# Interface mutations in a minibinder against a mannose-specific PTS IIB component

Target, the PTS system mannose-specific IIB component from the Terrabacteria group (possibly a single domain): MRNIVLTRIDERLIHGQVMTSWLKVSSANVVLIIDDASASNTFLKRVLLAAAPKELKVYVMTHTDAAVYLKEASEPGEKIFIITKVPKPLLQIIKEGVILHEIILGNMGGAEGRKMFSRNISASPEEIQDMREIINCGVSIYCQMIPADLKENIKGLL

Starting minibinder, 94 residues: SPLTPEEQAAAEARAKELAKEYKVFLKENKEELAGKKLIQVLIDFIVYVMKKSDGVLKRKIDGTDDKDEILYMVLKWLLKNPGMEVFANNVLAQ

A model of the two together, with the target as the first chain:
């Protein structure tokens, strides 16, 4: 299993200021973006990579490729930050045998079919069910927008 | 989320309009674009279209030197503008 130091859900993926803060506290040197659409879309993938700091290794993968990659043996000094837009890719890699202990739920803003259940966080019935299934696999999910915020376990909010 | 057939047709029609506008953009900005990689030229074109179509976005973009914040605005805008993504993928496929 590769060394996962942080796993975060944030629909903004590459928000420079927020991303920089989370990278600093995690000491991550690799970012793994798990998004099936972006991994398959040449232009969107290129924009995501162009937004990344040049000194940082950034990968964009489908959930299937990410699971294969993460289950490989860890490399010395490698510290992986996983980021997704929504919960589903994380549930999918957990079901494929990736070991996660904790997920930080960041920004998931209002959209059609989503209902607000915390400040700046809205989720659809499907997204809520995905988070329930993640928790049922023994993975904790906490709401935390910035590193300075207190963690709030979402189990009581579901 | 996949586009409906109607949304896909609208995106393709918009992509054709953007291709015409892109040719004008390249001609009018030839010197400024010299030496840039294709992906950067496309990002510059997207920013140009964003500023032309939305005065609020124009003020936000012009009010910052933070390239990461501009790229975030581009990503957010692209999610609402599938015609641009169709256009850009067509250019990259050539």
């Amino acid at each position: 299993m590769r060394n996962i130091v942080l796993t975060r859900i944030d629909e903004r993926l590459i928000h420079g200021q927020v991303m920089t803060s989370w990278l600093k506290v995690s000491s991550a040197n690799v970012v793994l973006i798990i998004d099936d659409a972006s991994a398959s879309n040449t232009f969107l993938k290129r924009v995501l990579l162009a937004a990344a700091p040049k000194e940082l290794k950034v990968y964009v993968m489908t959930h299937t490729d990410a699971a294969v990659y993460l289950k490989e043996a860890s490399e010395p000094g490698e510290k992986i930050f996983i980021i997704t837009k929504v919960p589903k890719p994380l549930l999918q890699i957990i079901k494929e045998g990736v070991i996660l202990h904790e997920i930080i739920l960041g920004n998931m803003g209002g959209a059609e079919g989503r209902k607000m259940f915390s400040r700046n966080i809205s989720a659809s019935p499907e997204e809520i069910q995905d988070m329930r299934e993640i928790i049922n696999c023994g993975v904790s999910i906490y709401c935390q927008m910035i590193p300075a915020d207190l963690k709030e376990n979402i189990k009581g909010l579901l | 989320s996949p586009l409906t057939p109607e949304e896909q047709a609208a995106a393709e029609a918009r992509a054709k309009e953007l291709a015409k506008e892109y040719k004008v953009f390249l001609k009018e900005n030839k010197e400024e674009l010299a030496g840039k990689k294709l992906i950067q030229v496309l990002i510059d074109f997207i920013v140009y279209v964003m500023k032309k179509s939305d005065g609020v976005l124009k003020r936000k973009i012009d009010g910052t030197d933070d390239k990461d914040e501009i790229l975030y605005m581009v990503l957010k805008w692209l999610l609402k503008n599938p015609g641009m993504e169709v256009f850009a993928n067509n250019v990259l496929a050539q």

The site comprised a largely hydrophobic helical stretch of the target, from T42 to A51, and the loop residues N41, R12 and H15. Binder helices 2, 4 and 5 surrounded target F43, with helix 4 also reaching target R12 and H15.

All structures and binding effects were computed by a structure prediction model, so they are plausible estimates rather than measurements. Each design was made from, and compared with, the best design so far, called the template.

## N89W

Binder N89, in helix 5, hydrogen-bonded to target N41 and the backbone of F43. Tryptophan here was predicted to weaken binding. No reliable complex emerged, possibly because the indole was too bulky for this polar spot.

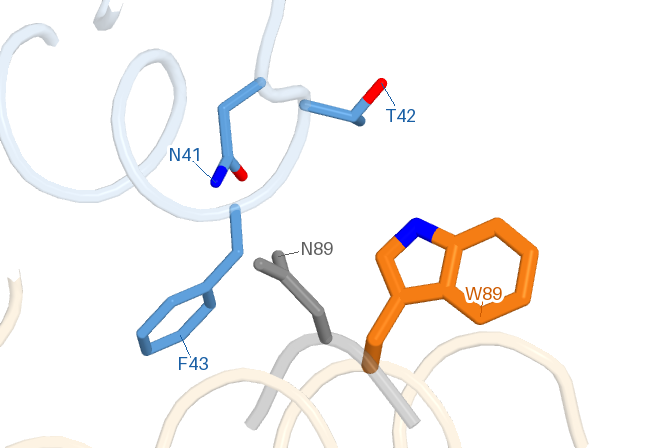
N89W beside target N41, T42 and F43, with the old side chain gray, the new one orange and target residues blue. The close-ups each come from a single predicted structure, whose polar contacts are dashed; only those that persist from model to model count as bonds in the text.

## N89S

The same asparagine, with its bonds to target N41 and F43, was shortened to serine. Predicted binding stayed about the same. S89 only grazed target F43, suggesting that the bonds were dispensable in this template.

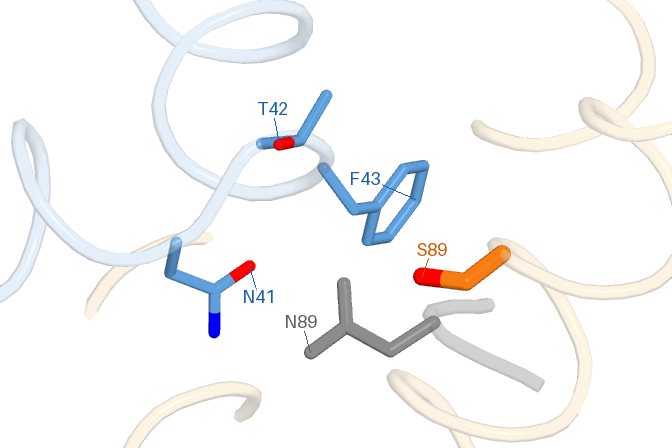
N89S with target N41, T42 and F43.

## L92I

Binder L92, in helix 5, rested against target T42, F43 and R46. With isoleucine, the design was about as likely to bind, by the model. I92 kept the contacts with F43 and R46, so the one with T42 apparently mattered little.

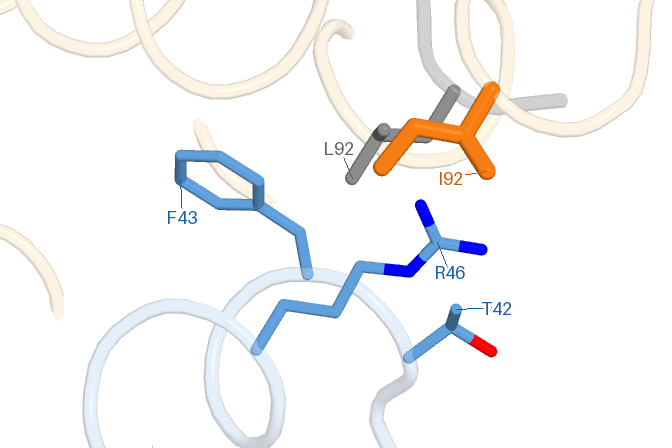
L92I with target T42, F43 and R46.

## E69R

This mutation reversed the charge of binder E69, a helix 4 residue with no consistent target contact. It was predicted to weaken binding greatly. The model could not place the binder reliably; repulsion from target R12 is one possible cause.

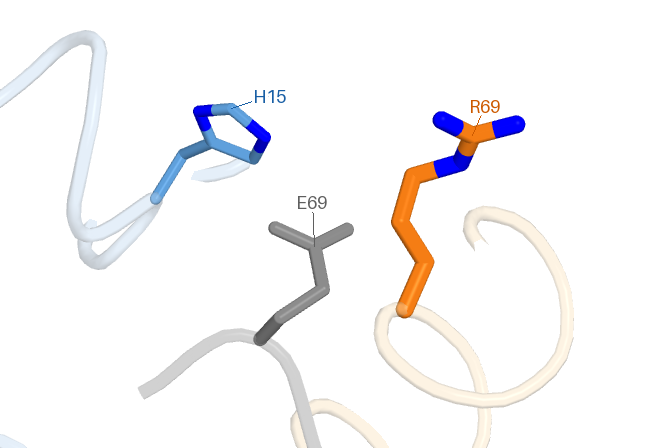
E69R, laid onto the template's pose, near target H15.

## L92G

Glycine removed the binder side chain that lay against target T42, F43 and R46. The model indicated little change in binding. Position 92 left the interface, binder L71 lost target A51, and binder N89 lost its bond to the target backbone. New contacts may have compensated: binder D68 and Y72 hydrogen-bonded to the target's G16 backbone and E11, respectively, and binder L71 met target H15.

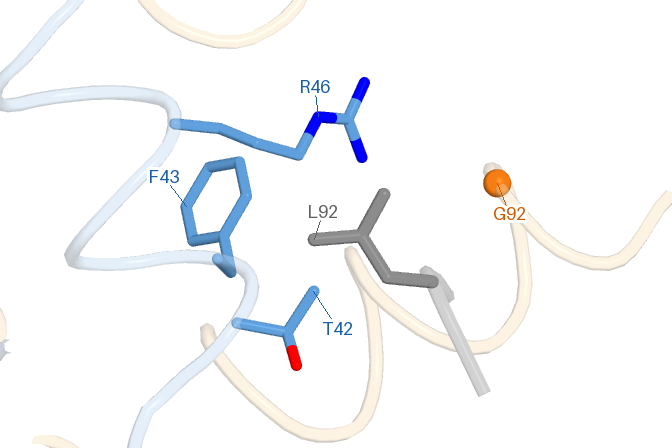
L92G with target T42, F43 and R46.

## R59E

Binder R59, in helix 3, had no persistent contact with the target and became glutamate. Predicted binding was essentially unaltered. Binder D68 gained a hydrogen bond to the target G16 backbone, but E59 was probably too remote for its charge to matter.

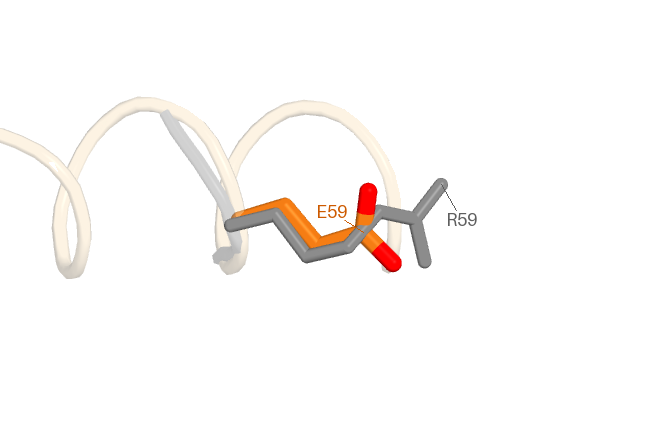
R59E, with the old binder laid onto the new pose and no target residue close enough to draw.

## L78V

Binder L78, in helix 4, leaned on target F43. The smaller valine left the modelled likelihood of binding about level. V78 still reached the ring, which apparently sufficed, although binder L42 lost target F43 and binder E85 stopped packing against target N41.

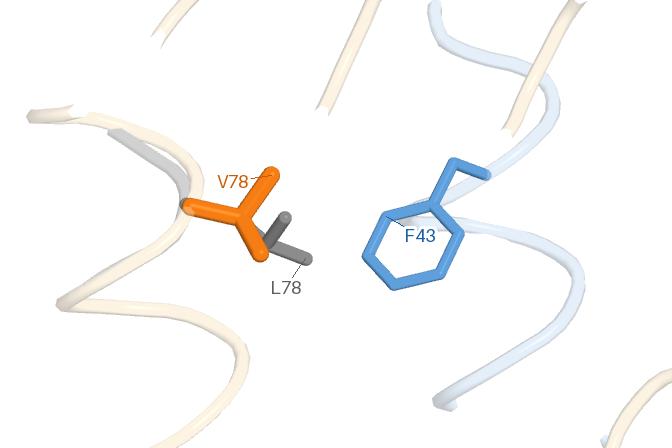
L78V beside target F43, with the old binder laid onto the new pose.

## E69S

Serine removed the charge of binder E69, which lacked a stable target partner. The mutation was predicted to be neutral. S69 also found no partner, suggesting that this template did not need an acid here.

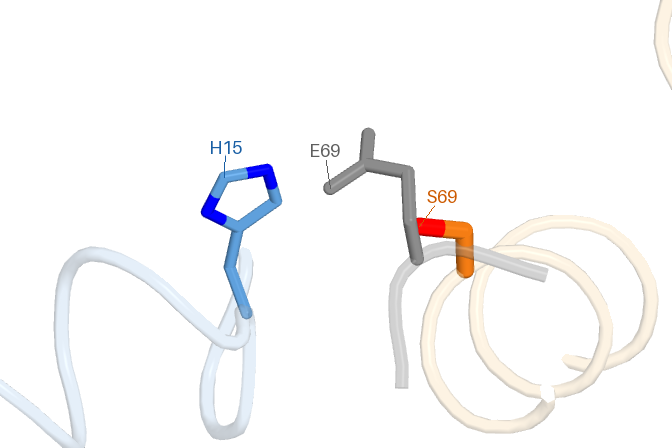
E69S near target H15.

## E69D

Aspartate shortened the same unpaired glutamate while keeping its charge. Binding was predicted to hold steady. D69 just brushed target H15. The position thus seemed to accept acidic or small polar residues, but not a long, positive one.

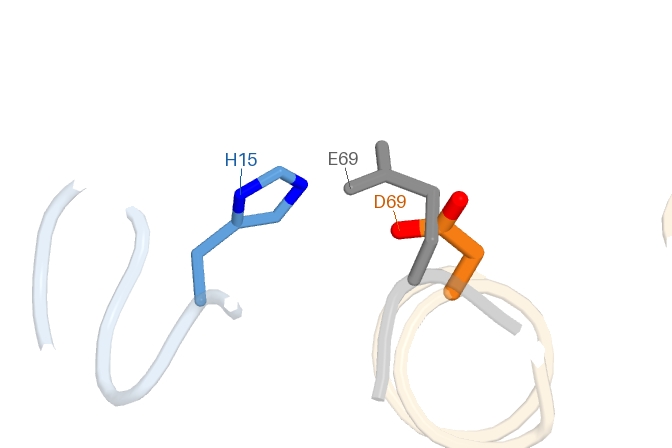
E69D near target H15.

## L78M

Binder L78, against target F43, became the longer, unbranched methionine. By the model, this design was less likely to bind. No dependable pose was available to explain why, though a flexible chain may fit beside the ring less well than a compact, branched one.

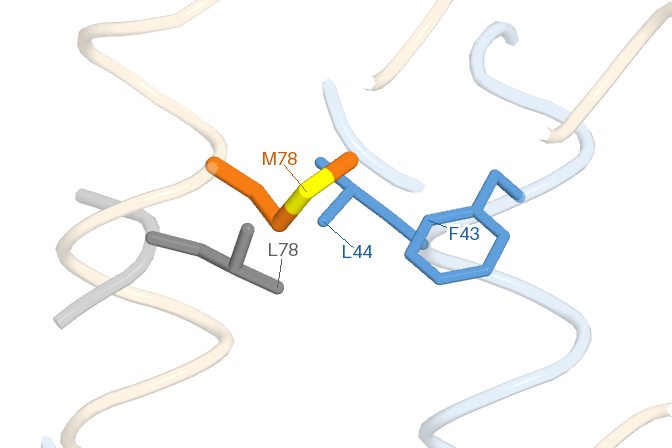
L78M with target F43 and L44.

## I46T

Binder I46, in helix 2, also sat against target F43 and was changed to the smaller, more polar threonine. This was predicted to strengthen binding greatly, and the design became the template.

T46 hardly reached the ring. However, binder I43 now met target V47, and binder E85 hydrogen-bonded to the backbone of target T42 and L44. Less bulk at binder position 46 may have let the helices settle more favorably.

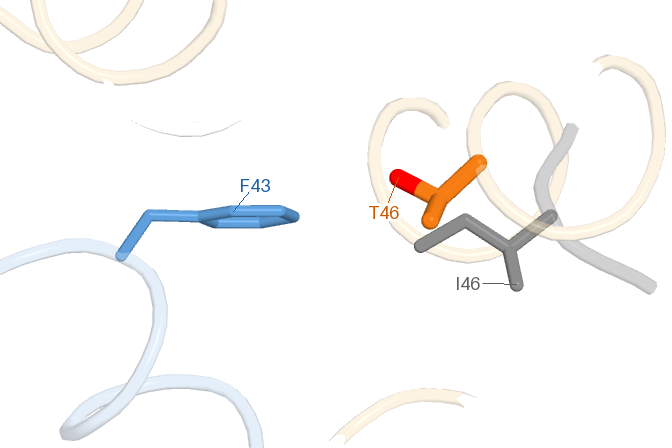
I46T beside target F43.

## L78H

In the new template, binder L78 contacted target F43 and L44. Histidine made binding far less likely, by the model. H78 touched both residues, but binder E85 lost its packing against target F43 and its bonds to the T42 and F43 backbone. A polar ring probably suited this hydrophobic patch poorly.

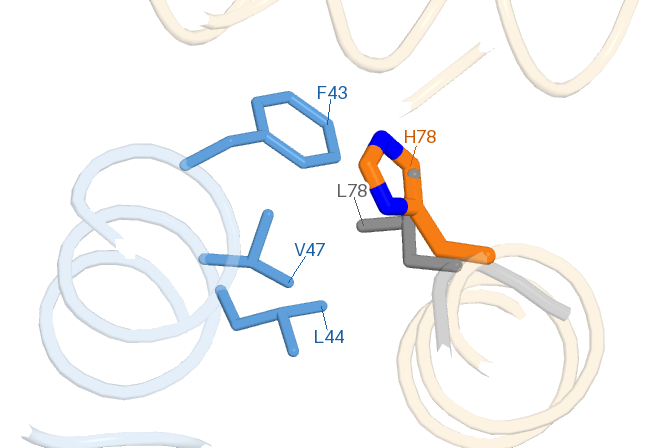
L78H with target F43, L44 and V47.

## L79F

Binder L79, in helix 4, lay against target L44 and was enlarged to phenylalanine. No appreciable change in binding was predicted. F79 kept that contact and binder I43 gained one with target F43, so there seemed to be room for a ring but little benefit.

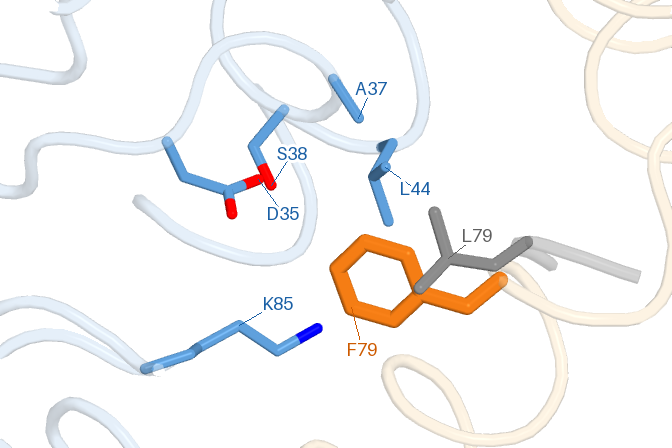
L79F with target D35, A37, S38, L44 and K85.

## E85S

Binder E85, in helix 5, touched target N41 and F43 and hydrogen-bonded to the backbone of T42, F43 and L44. Serine made the design far more likely to bind, by the model, and was carried forward with I46T.

S85 exchanged those contacts for a hydrogen bond to target N41, and binder N89 regained its own bond to N41. Binder L71 gained target A50, while binder L79 lost target L44. The glutamate's bonds may not have repaid the cost of stripping water from its charge, a cost that a small neutral hydroxyl largely avoids.

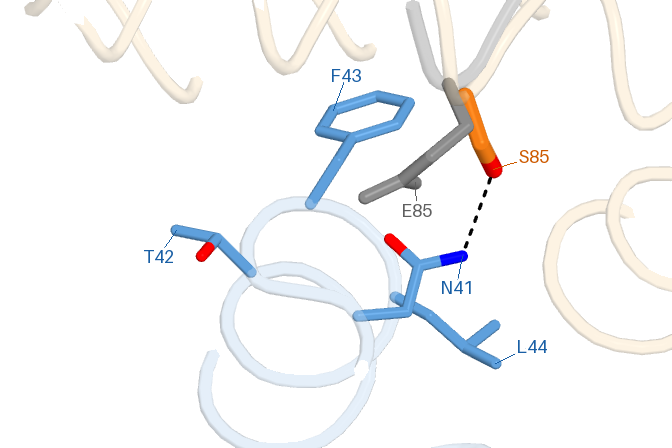
E85S with target N41, T42, F43 and L44.

## A88L

Binder A88, in helix 5, set its methyl group against target F43. Leucine was predicted to weaken binding sharply. L88 still met the ring, but binder L71 lost target A50 and binder Y72 lost target H15. The extra bulk probably wedged the binder away, loosening helix 4.

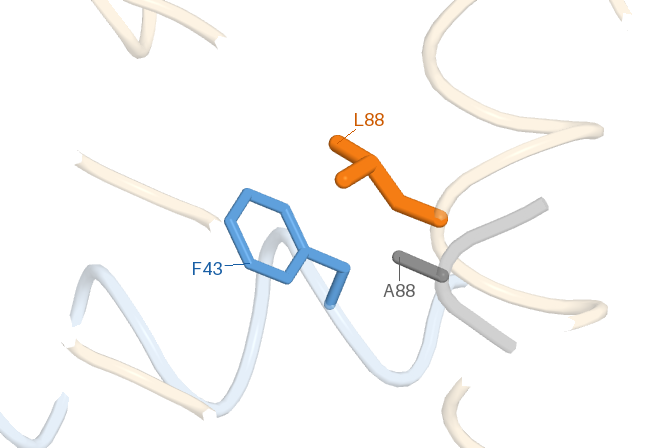
A88L beside target F43.

## N89F

Binder N89, hydrogen-bonded to target N41 and the F43 backbone, became phenylalanine. The model rated this design less likely to bind. F89 lay against target T42 without either bond, and binder L71 and Y72 lost target A50 and H15, respectively. Since serine had been tolerated and tryptophan had not, bulk seemed a likelier cause than the missing bonds.

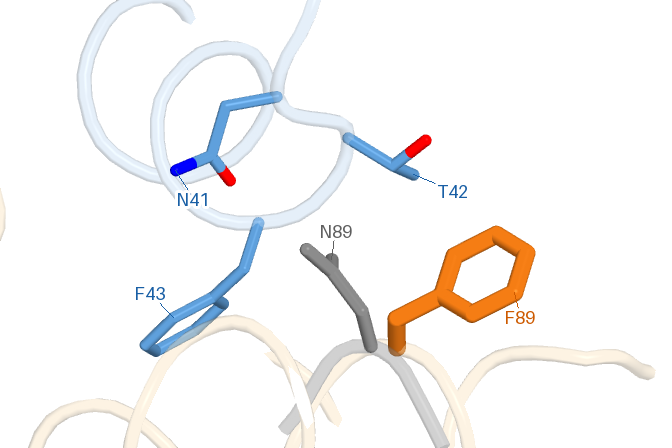
N89F with target N41, T42 and F43.

## I39F

Binder I39, in helix 2, contacted target F43 and R46. Weaker binding was predicted with phenylalanine. F39 additionally reached target V47 and A50, while binder L78 gained target V47 and binder L79 regained target L44. However, binder I43 and L75 lost target V47, and a salt bridge that the template had formed between binder E69 and target R12 broke. The ring apparently displaced better interactions than it added.

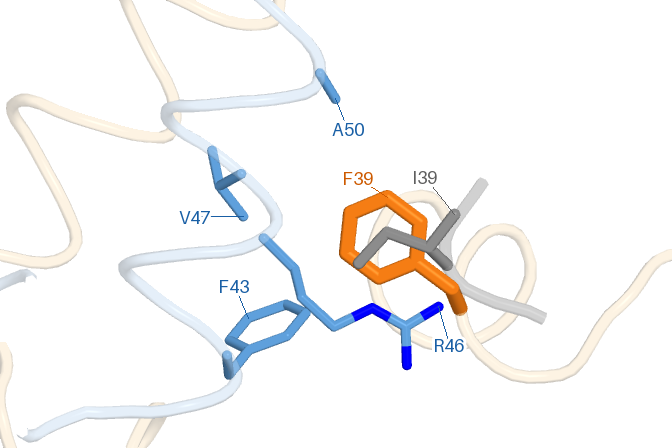
I39F with target F43, R46, V47 and A50.

## L75S

Binder L75, in helix 4, nestled against target L44, V47 and L48. Serine was predicted to strengthen binding, and the mutation was kept.

S75 only skimmed those residues and target H15. Binder D68 gained a hydrogen bond from its own backbone to target H15 and another to the target G16 backbone, and binder L79 regained target L44. The smaller residue may have let helix 4 approach the target loop.

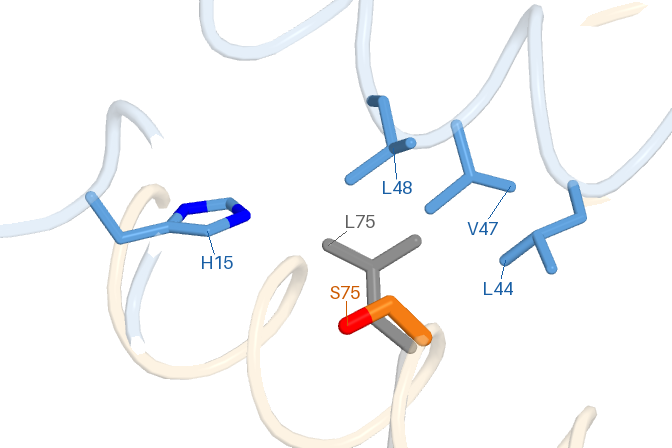
L75S with target H15, L44, V47 and L48.

## I46T/L75S/E85S

The best design carried I46T/L75S/E85S. By the model, it was far more likely to bind than the starting design, and its interface was predicted with confidence.

Final sequence: SPLTPEEQAAAEARAKELAKEYKVFLKENKEELAGKKLIQVLIDFTVYVMKKSDGVLKRKIDGTDDKDEILYMVSKWLLKNPGMSVFANNVLAQ

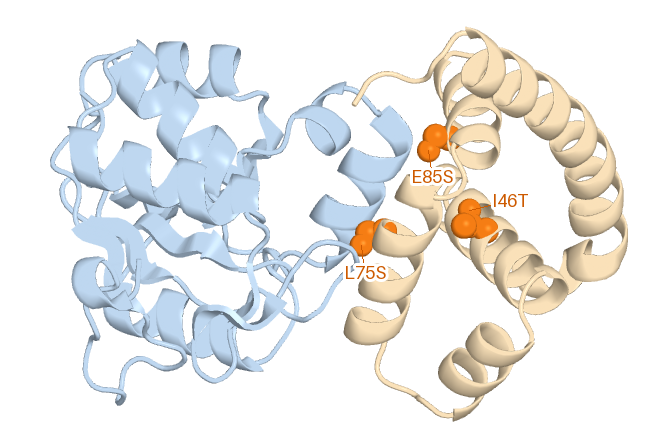
The final complex, with the target pale blue, the binder pale orange and the I46T/L75S/E85S side chains as orange spheres.

## What the target wants from a binder

The predictions favored a hydrophobic cradle for target F43, formed by binder I39, L42, I43, L78, A88 and L92, although L92 was replaceable. Binder L71, V74 and L79 extended this nonpolar surface along the target helix. Polar contacts flanked it: binder S85 and N89 bonded to target N41, binder D68 to target H15 and G16, and binder E69 to target R12, while the ring of binder Y72 lay against target R12 and H15.

On the binder, the model preferred small polar side chains at 46, 75 and 85, a branched aliphatic one at 78, and alanine at 88. It disfavored arginine at 69, methionine or histidine at 78, leucine at 88, and aromatic rings at 39 and 89. Overall, the predictions favored leaving the target helix room, since every retained mutation made a side chain smaller and was accompanied by new contacts elsewhere.